# Reshaping an antibody against the protease Prp

How does an antibody grip a surface where oily and charged groups sit side by side? This site on Prp, the ribosomal processing cysteine protease of Bacillota, spans a helix and a strand that mix leucines with acidic and basic residues. Covering the leucines also takes water from their polar neighbors, which then need new partners.

Target sequence: MIKVSVSYRGSSILHLSITGHAMSAKRGQDLVCASVSSIATGALNALDRMVSKACDLTLVKGEDALIEIKVLENGNHDVQIILQTVLAQLETIENQYSKYIHIAKQEV

Starting antibody Fv: VH: EVQLVQSGAEVKKPGSSVKVSCKASGYDFILFYIHWVRQAPGQGLEWIGEIDMFYGEINYNQKFKDRATLTVDKSTSTAYMELSSLRSEDTAVYYCARMPSVRRLKIGDFIWGQGTLVTVSS VL: DIQMTQSPSSVSASVGDRVTITCKASQGISNDLAWYQQKPGKSPKLLIYAANILESGVPSRFSDSGSGTDFTLTISSLQPEDFATYFCQQHNNYPLTFGGGTKVEIK

Computed backbone of the complex, before any changes:
Amino acid sequence: MIKVSVSYRGSSILHLSITGHAMSAKRGQDLVCASVSSIATGALNALDRMVSKACDLTLVKGEDALIEIKVLENGNHDVQIILQTVLAQLETIENQYSKYIHIAKQEV
Amino acid sequence: EVQLVQSGAEVKKPGSSVKVSCKASGYDFILFYIHWVRQAPGQGLEWIGEIDMFYGEINYNQKFKDRATLTVDKSTSTAYMELSSLRSEDTAVYYCARMPSVRRLKIGDFIWGQGTLVTVSS
Amino acid sequence: DIQMTQSPSSVSASVGDRVTITCKASQGISNDLAWYQQKPGKSPKLLIYAANILESGVPSRFSDSGSGTDFTLTISSLQPEDFATYFCQQHNNYPLTFGGGTKVEIK
Repeated sequence: MIKVSVSYRGSSILHLSITGHAMSAKRGQDLVCASVSSIATGALNALDRMVSKACDLTLVKGEDALIEIKVLENGNHDVQIILQTVLAQLETIENQYSKYIHIAKQEV
Repeated sequence: EVQLVQSGAEVKKPGSSVKVSCKASGYDFILFYIHWVRQAPGQGLEWIGEIDMFYGEINYNQKFKDRATLTVDKSTSTAYMELSSLRSEDTAVYYCARMPSVRRLKIGDFIWGQGTLVTVSS
Repeated sequence: DIQMTQSPSSVSASVGDRVTITCKASQGISNDLAWYQQKPGKSPKLLIYAANILESGVPSRFSDSGSGTDFTLTISSLQPEDFATYFCQQHNNYPLTFGGGTKVEIK
């Protein structure tokens, strides 16, 4: 099970994390794992390249795989466009493959 | 298990060029930056620049911009640093490294290559 | 460019001593400071970055403090393997710059 955690304040995403099999280099990959991996690493690259210094970005590979995006620059429109796009892509996968991916959202 | 392995020592004459290689293994090279740093004998460390392995974006220390060229061969996961118009003061150990930078991306370990001694003498 | 002024340039110490090394930036660098250890003939080894994150495998006797412009590396009880040269490096802005180094020697 791939687990996505999203923290909001109002309409703004402040934190997004992805844990589970999708980031494990040593586990077999299925369609869902490959799709989530591509979306997640693309998000890190886009934020690093397009809005440098606006987020803390972390990728941990291995058994305890983690992708973590922590927003530092609140109110940055470009950050929110990128994160809302990433969330929409993950929701598209969850809608079709809910047995393999779950998105939890919480207000902070 | 992540390694940066550099090419061997070189002896060069003033006015020539040197090209040092840095082969990366054990991680996905495309998402990372490679830095180049030099250290003259008995001296401190001097940053030459960094190269973005995915988009090819380069940040040079302005001091070196006219003489240094950073490149990458993605197919072999190898970064290169070329320094032209060599002078005796360019005698140093040249390192490739993954090191803390202005970027806020934390992927993999911070490691340094073993270093490449470049000696410039007539 | 951000200048990094490191002091002292050398220190003589005995095993078990507490050693303190300082690093001063010419302008504010927030917490964007790294510390390296370099032994003769070897490449630098990262000890601490972001002014308080200890790299994996680094002994807990290494610590730092400070923010903004003034930073301190402390070795709480010097061990034989700690005799080396130590460098600070700012990672707040380009170009990346290093302190001049502090050689820790056997007294």

All structures and binding effects here are computed, not measured. The prefixes H: and L: mark the antibody's heavy and light chains, and unprefixed residues belong to Prp. Numbering is sequential along each chain.

## Trial 1: H:G108H

Problem: Can histidine replace a glycine in the CDR-H3 loop?

Solution: Computed binding drops sharply. H:Gly108 only grazes Leu59, and the variant has no reliable pose to explain the loss.

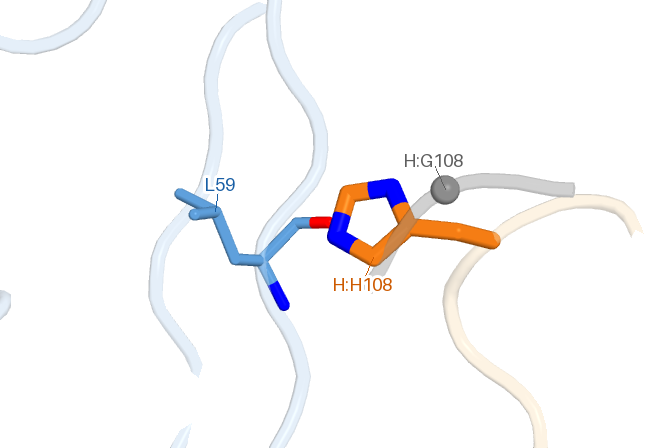
H:G108H laid onto the earlier pose near Leu59, with the old side chain gray, the new orange and the target blue. Each close-up shows one of several predicted models, with close polar atoms joined by dashes; the text counts only contacts that most of the models share.

## Trial 2: H:R103K

Problem: Are arginine and lysine interchangeable here in CDR-H3?

Solution: Lysine is predicted to bind far worse. H:Arg103 forms a salt bridge with Asp48, while the variant cannot be placed confidently. Charge is conserved, so arginine's reach or forked tip may matter.

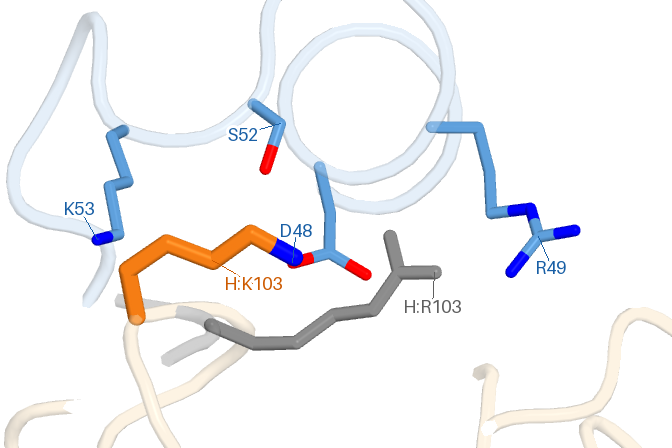
H:R103K beside Asp48, Arg49, Ser52 and Lys53.

## Trial 3: H:Y33K

Problem: What if a CDR-H1 tyrosine becomes lysine?

Solution: The modelled interface deteriorates badly. H:Tyr33 lightly touches Asp48, but lysine yields no dependable pose despite its complementary charge. Perhaps the ring supports the loops.

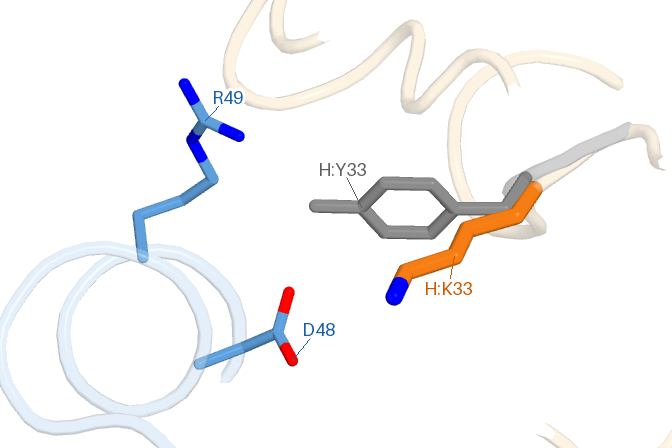
H:Y33K laid onto the earlier pose near Asp48 and Arg49.

## Trial 4: H:I58T, H:L105I and H:G108N

Problem: How do one CDR-H2 swap and two CDR-H3 swaps fare together?

Solution: Computed binding goes up, and this replaces the starting design as the running best. Unlike glycine, H:Asn108 rests against Val60 and hydrogen-bonds to the Lys61 backbone. Position 105 loosens its contact with Asp48 and Leu57, while 58 has no steady contact before or after. The new amide plausibly helps, though its effect is not isolated.

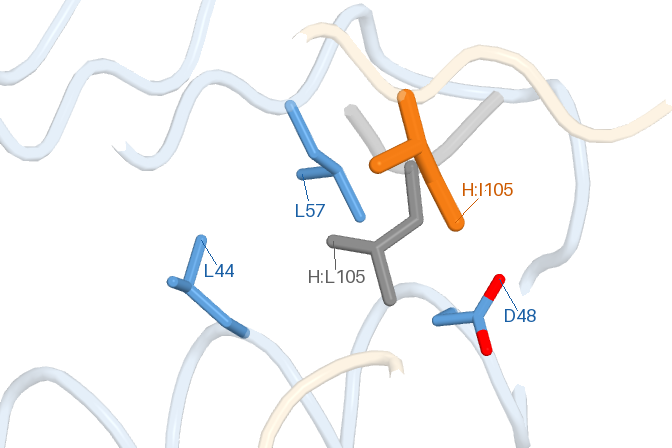
H:L105I beside Leu44, Asp48 and Leu57.

## Trial 5: H:M53R

Problem: What does trading methionine for arginine do in CDR-H2?

Solution: It is predicted to impair binding. Neither residue steadily touches Prp, suggesting an indirect effect. H:Asp52 gains a salt bridge with Arg49, but H:Leu31 loses its Asp48 packing and its backbone hydrogen bond to Asn45.

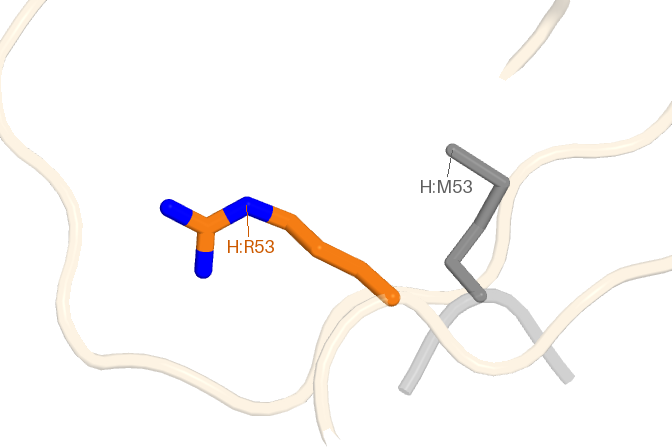
H:M53R, with no target residue close enough to draw.

## Trial 6: H:F29T, H:I30V and H:N108H

Problem: Do smaller CDR-H1 residues combine well with histidine at 108?

Solution: Computed binding goes down. H:Thr29 loses phenylalanine's backbone hydrogen bond to Asn45, while H:Val30 still meets Thr41 and Leu59. H:His108 keeps Val60 but loses the bond to Lys61. Either missing hydrogen bond could contribute.

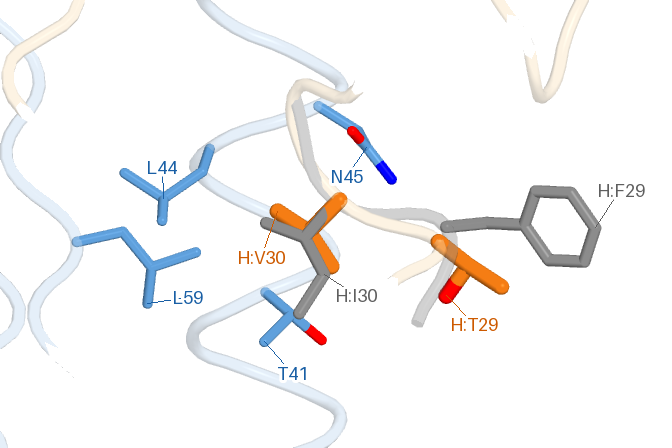
H:I30V and H:F29T beside Thr41, Leu44, Asn45 and Leu59.

## Trial 7: H:L31I

Problem: What happens when a CDR-H1 leucine becomes its isomer?

Solution: The design is predicted to bind worse. H:Leu31 lies against Leu44, Asp48 and Leu57, whereas isoleucine meets Thr41, Leu44 and Asn45 and lacks the backbone hydrogen bond to Asn45. The salt bridge from H:Asp28 to Lys61 also disappears. Branching nearer the backbone may shift the loop.

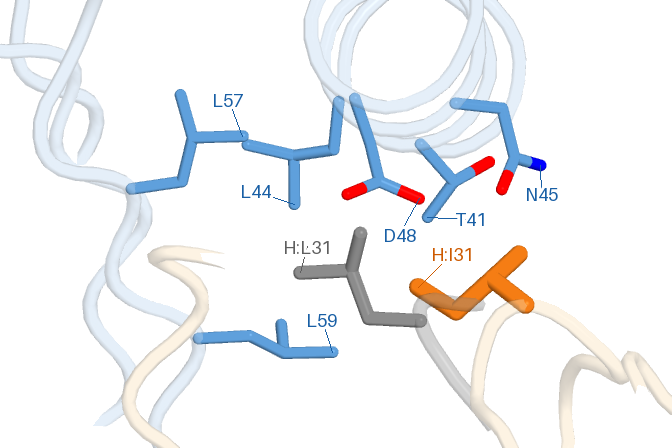
H:L31I among Thr41, Leu44, Asn45, Asp48 and Leu57.

## Trial 8: H:Y27L, H:R104L and H:D109I

Problem: Would aliphatic side chains suit these CDR-H1 and CDR-H3 positions?

Solution: Computed binding falls steeply, with no trustworthy pose. H:Tyr27 and H:Asp109 merely brush Lys61, but H:Arg104 pairs with Asp56, leans on Lys53 and Leu72, and bonds backbone to backbone with Leu57. Removing the CDR-H3 charges may be costly.

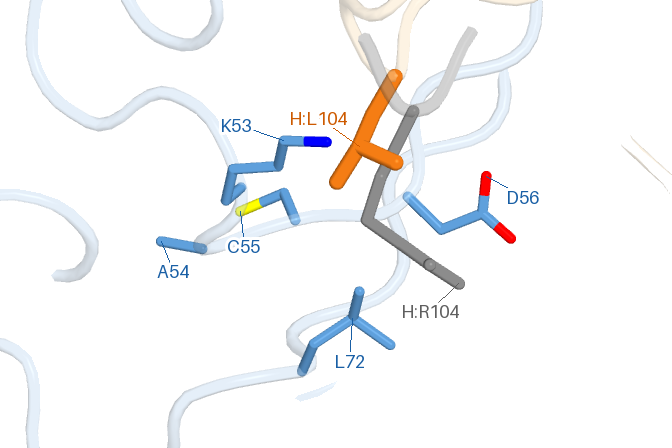
H:R104L near Lys53, Asp56 and Leu72.

## Trial 9: H:L31N, H:F110Y and L:Y94N

Problem: What about more polar residues in CDR-H1, CDR-H3 and CDR-L3?

Solution: The modelled interface improves, and all three swaps join the running best. H:Asn31 gives up leucine's packing but keeps the backbone hydrogen bond to Asn45, while H:Ile105 settles against Leu57. The other two positions make no steady target contact either way, so the source of the gain is unclear.

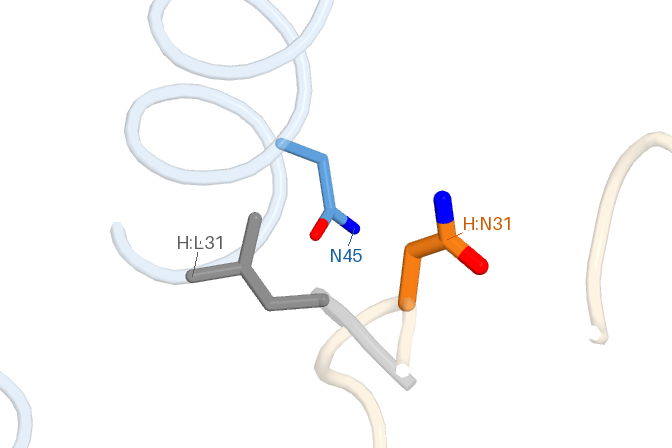
H:L31N near Asn45, with the old binder laid onto the new pose.

## Trial 10: H:M53R

Problem: How does arginine at 53 fare in the current running best?

Solution: This time it is predicted to improve binding, and it is kept. Position 53 still lacks a steady target contact, though H:Arg104 gains packing against Asp48. The contacts explain little, but the reversal shows that a swap's effect can depend on the surrounding sequence.

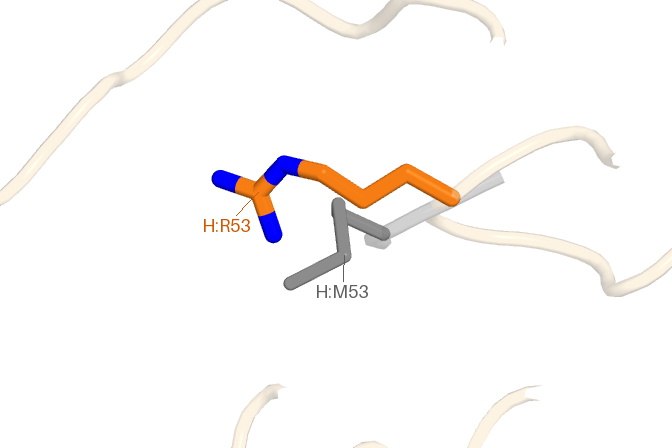
H:M53R, with no target residue within drawing range.

## Trial 11: H:I105F, H:K106R and L:H91Y

Problem: Do larger side chains suit CDR-H3 and CDR-L3?

Solution: The variant is predicted to bind worse. H:Phe105 covers Leu44, Asp48 and Leu57 as isoleucine does, and L:Tyr91, like histidine, has no steady contact. H:Arg106 keeps the backbone bonds to Leu57 and Leu59 but loses lysine's salt bridge with Asp56, a possible cause.

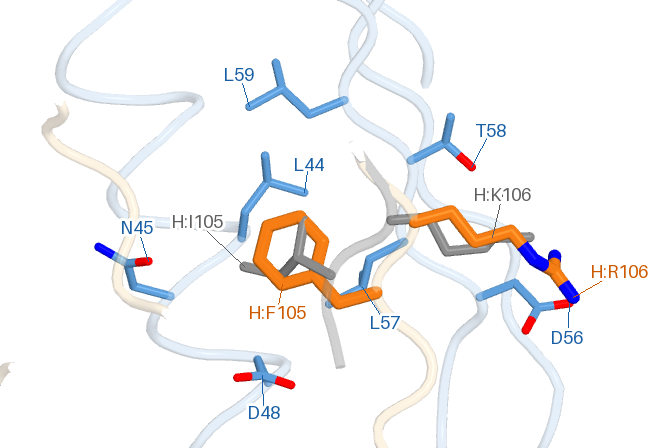
H:I105F and H:K106R near Leu44, Asp48, Asp56, Leu57 and Leu59.

## Trial 12: H:F29L, H:F54I and H:K106L

Problem: What if each heavy-chain binding loop takes an aliphatic swap?

Solution: The modelled interface deteriorates severely, leaving no credible pose. In the running best, H:Phe29 engages Thr41 and Asn45, H:Phe54 skims Asn45, and H:Lys106 pairs with Asp56. Leucine cannot form that salt bridge, though losing the aromatic rings may also matter.

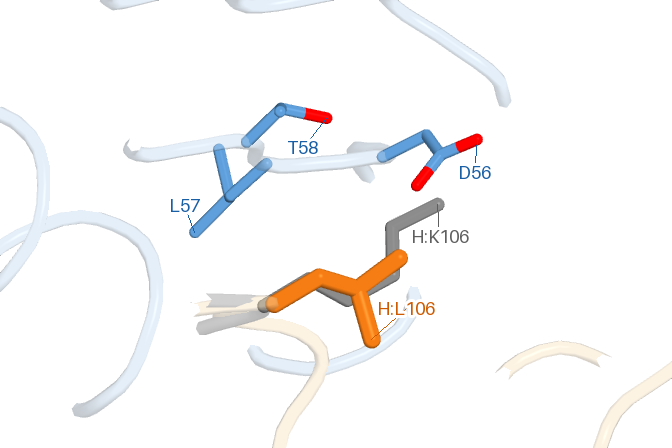
H:K106L beside Asp56, Leu57 and Thr58.

## Trial 13: H:Y55I, H:K106H and H:N108D

Problem: How does a less positive CDR-H3 work with isoleucine in CDR-H2?

Solution: Computed binding declines. H:Ile55 retains tyrosine's contact with Arg49, and H:Asp108 still meets Val60 and the Lys61 backbone, adding a backbone bond to Leu59. H:His106, however, loses the Asp56 salt bridge, again suggesting that lysine's charge pairing is useful.

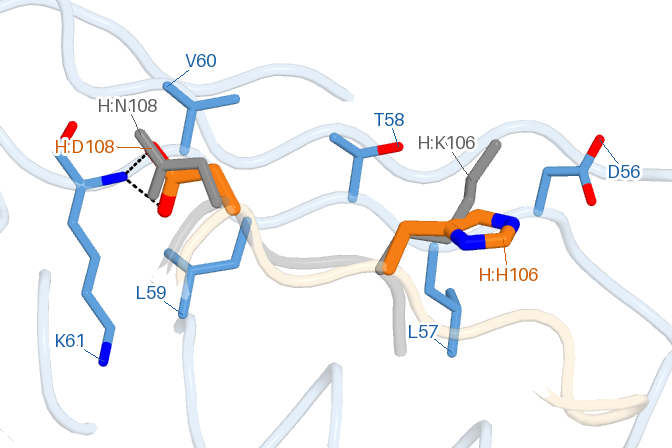
H:K106H and H:N108D along target residues Asp56 to Lys61.

## Trial 14: H:N108L

Problem: Can leucine stand in for the similarly sized asparagine?

Solution: The swap is predicted to impair binding greatly. H:Leu108 keeps Val60 and gains a backbone bond to Leu59, but loses the packing and hydrogen bond with Lys61. Nearby, H:Arg103 takes over Asp48 from H:Arg104. As a lone swap, this is the clearest hint that the polar amide matters.

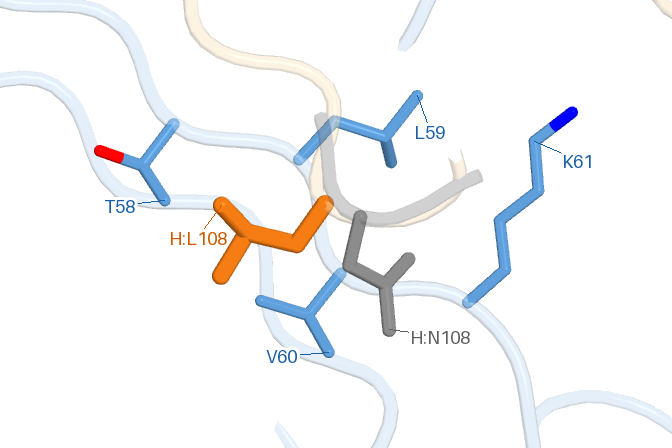
H:N108L beside Thr58, Leu59, Val60 and Lys61.

## Trial 15: H:I105L, H:N108K and L:N93S

Problem: What follows from restoring leucine at 105, with lysine at 108 and serine in CDR-L3?

Solution: The modelled interface worsens. H:Leu105 keeps isoleucine's partners, and light-chain position 93 remains without steady contact. H:Lys108 holds Val60 but loses the Lys61 backbone bond, perhaps because it is too long or is repelled by the target's lysine.

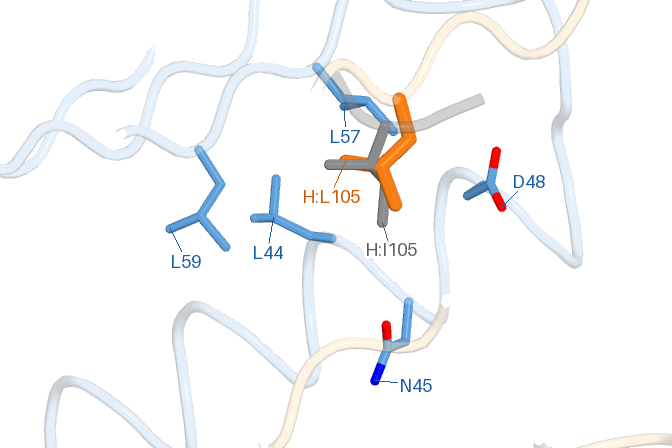
H:I105L among Leu44, Asn45, Asp48, Leu57 and Leu59.

## Trial 16: H:I30V, H:I105L and H:N108A

Problem: Does leucine at 105 pair well with smaller residues at 30 and 108?

Solution: The combination is predicted to bind worse. H:Val30 and H:Leu105 preserve their predecessors' contacts, while H:Ala108 lets go of Val60 and Lys61 and only brushes Leu59. That makes alanine the likeliest cause, though it is not tested alone.

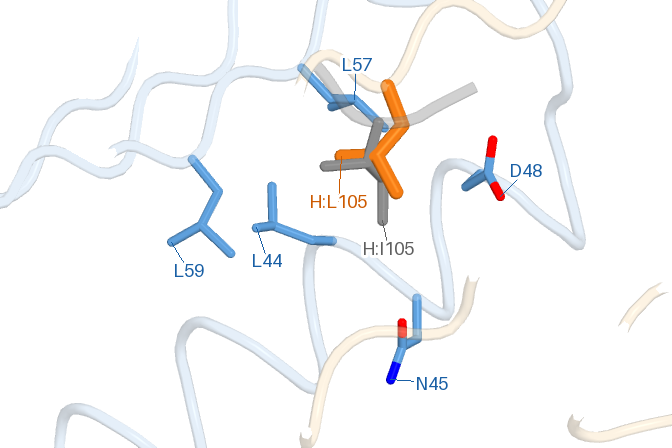
H:I105L near Leu44, Asp48 and Leu57.

## Trial 17: H:Y55V, H:R104G and H:I107R

Problem: What if positions 55 and 104 shrink while 107 gains a charge?

Solution: Computed binding goes down. H:Val55 scarcely reaches Arg49, and H:Gly104 offers Asp48 a backbone hydrogen bond in place of a salt bridge. Where isoleucine grazes Leu59, H:Arg107 brings positive charge near Lys61. Each could contribute.

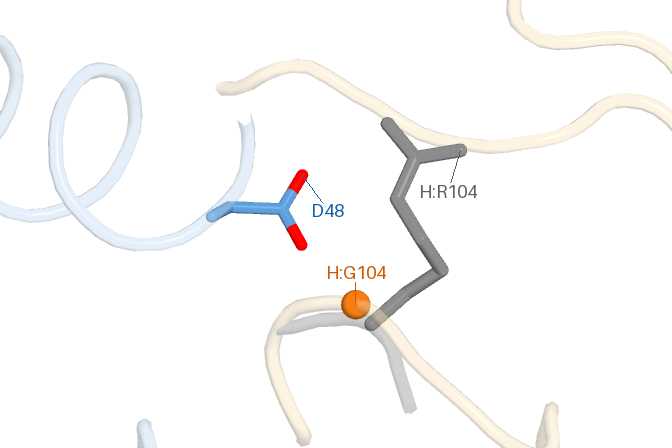
H:R104G beside Asp48.

## The final design and what Prp wants from a binder

The overall best comes from trial 10 and is predicted to bind far better than the start, with a confidently modelled interface. It carries H:L31N, H:M53R, H:I58T, H:L105I, H:G108N, H:F110Y and L:Y94N.

Final sequence: VH: EVQLVQSGAEVKKPGSSVKVSCKASGYDFINFYIHWVRQAPGQGLEWIGEIDRFYGETNYNQKFKDRATLTVDKSTSTAYMELSSLRSEDTAVYYCARMPSVRRIKINDYIWGQGTLVTVSS VL: DIQMTQSPSSVSASVGDRVTITCKASQGISNDLAWYQQKPGKSPKLLIYAANILESGVPSRFSDSGSGTDFTLTISSLQPEDFATYFCQQHNNNPLTFGGGTKVEIK

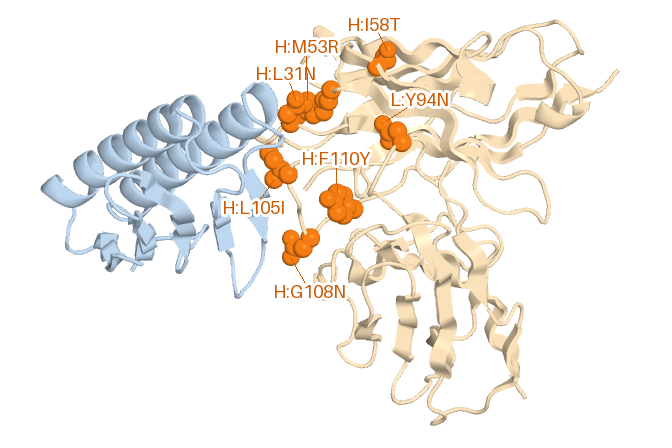
The final complex, with Prp pale blue, the antibody pale orange and side chains that differ from the start as orange spheres.

The predictions favor a CDR-H3 that pairs its backbone with the target strand at Leu57 and Leu59. Along that loop, they favor H:Lys106 for Asp56, the compact amide of H:Asn108 for the Lys61 backbone, and a hydrophobic residue such as H:Ile105 against Leu44 and Leu57. Arginines at 103 and 104 appear worth keeping, since either can pair with Asp48.

On the helix, the preferred design has H:Phe29 and H:Ile30 against Thr41, backbone hydrogen bonds from H:Phe29 and H:Asn31 to Asn45, and H:Tyr55 against Arg49. Beyond the strand, acidic H:Asp28 and H:Asp109 complement Lys61.

Single swaps argue against H:Ile31, H:Lys33, H:Lys103, H:His108 and H:Leu108, and combined swaps caution against replacing H:Lys106 or stripping charge from CDR-H3. Positions without steady target contact, such as heavy-chain 53, need judging afresh in each new sequence.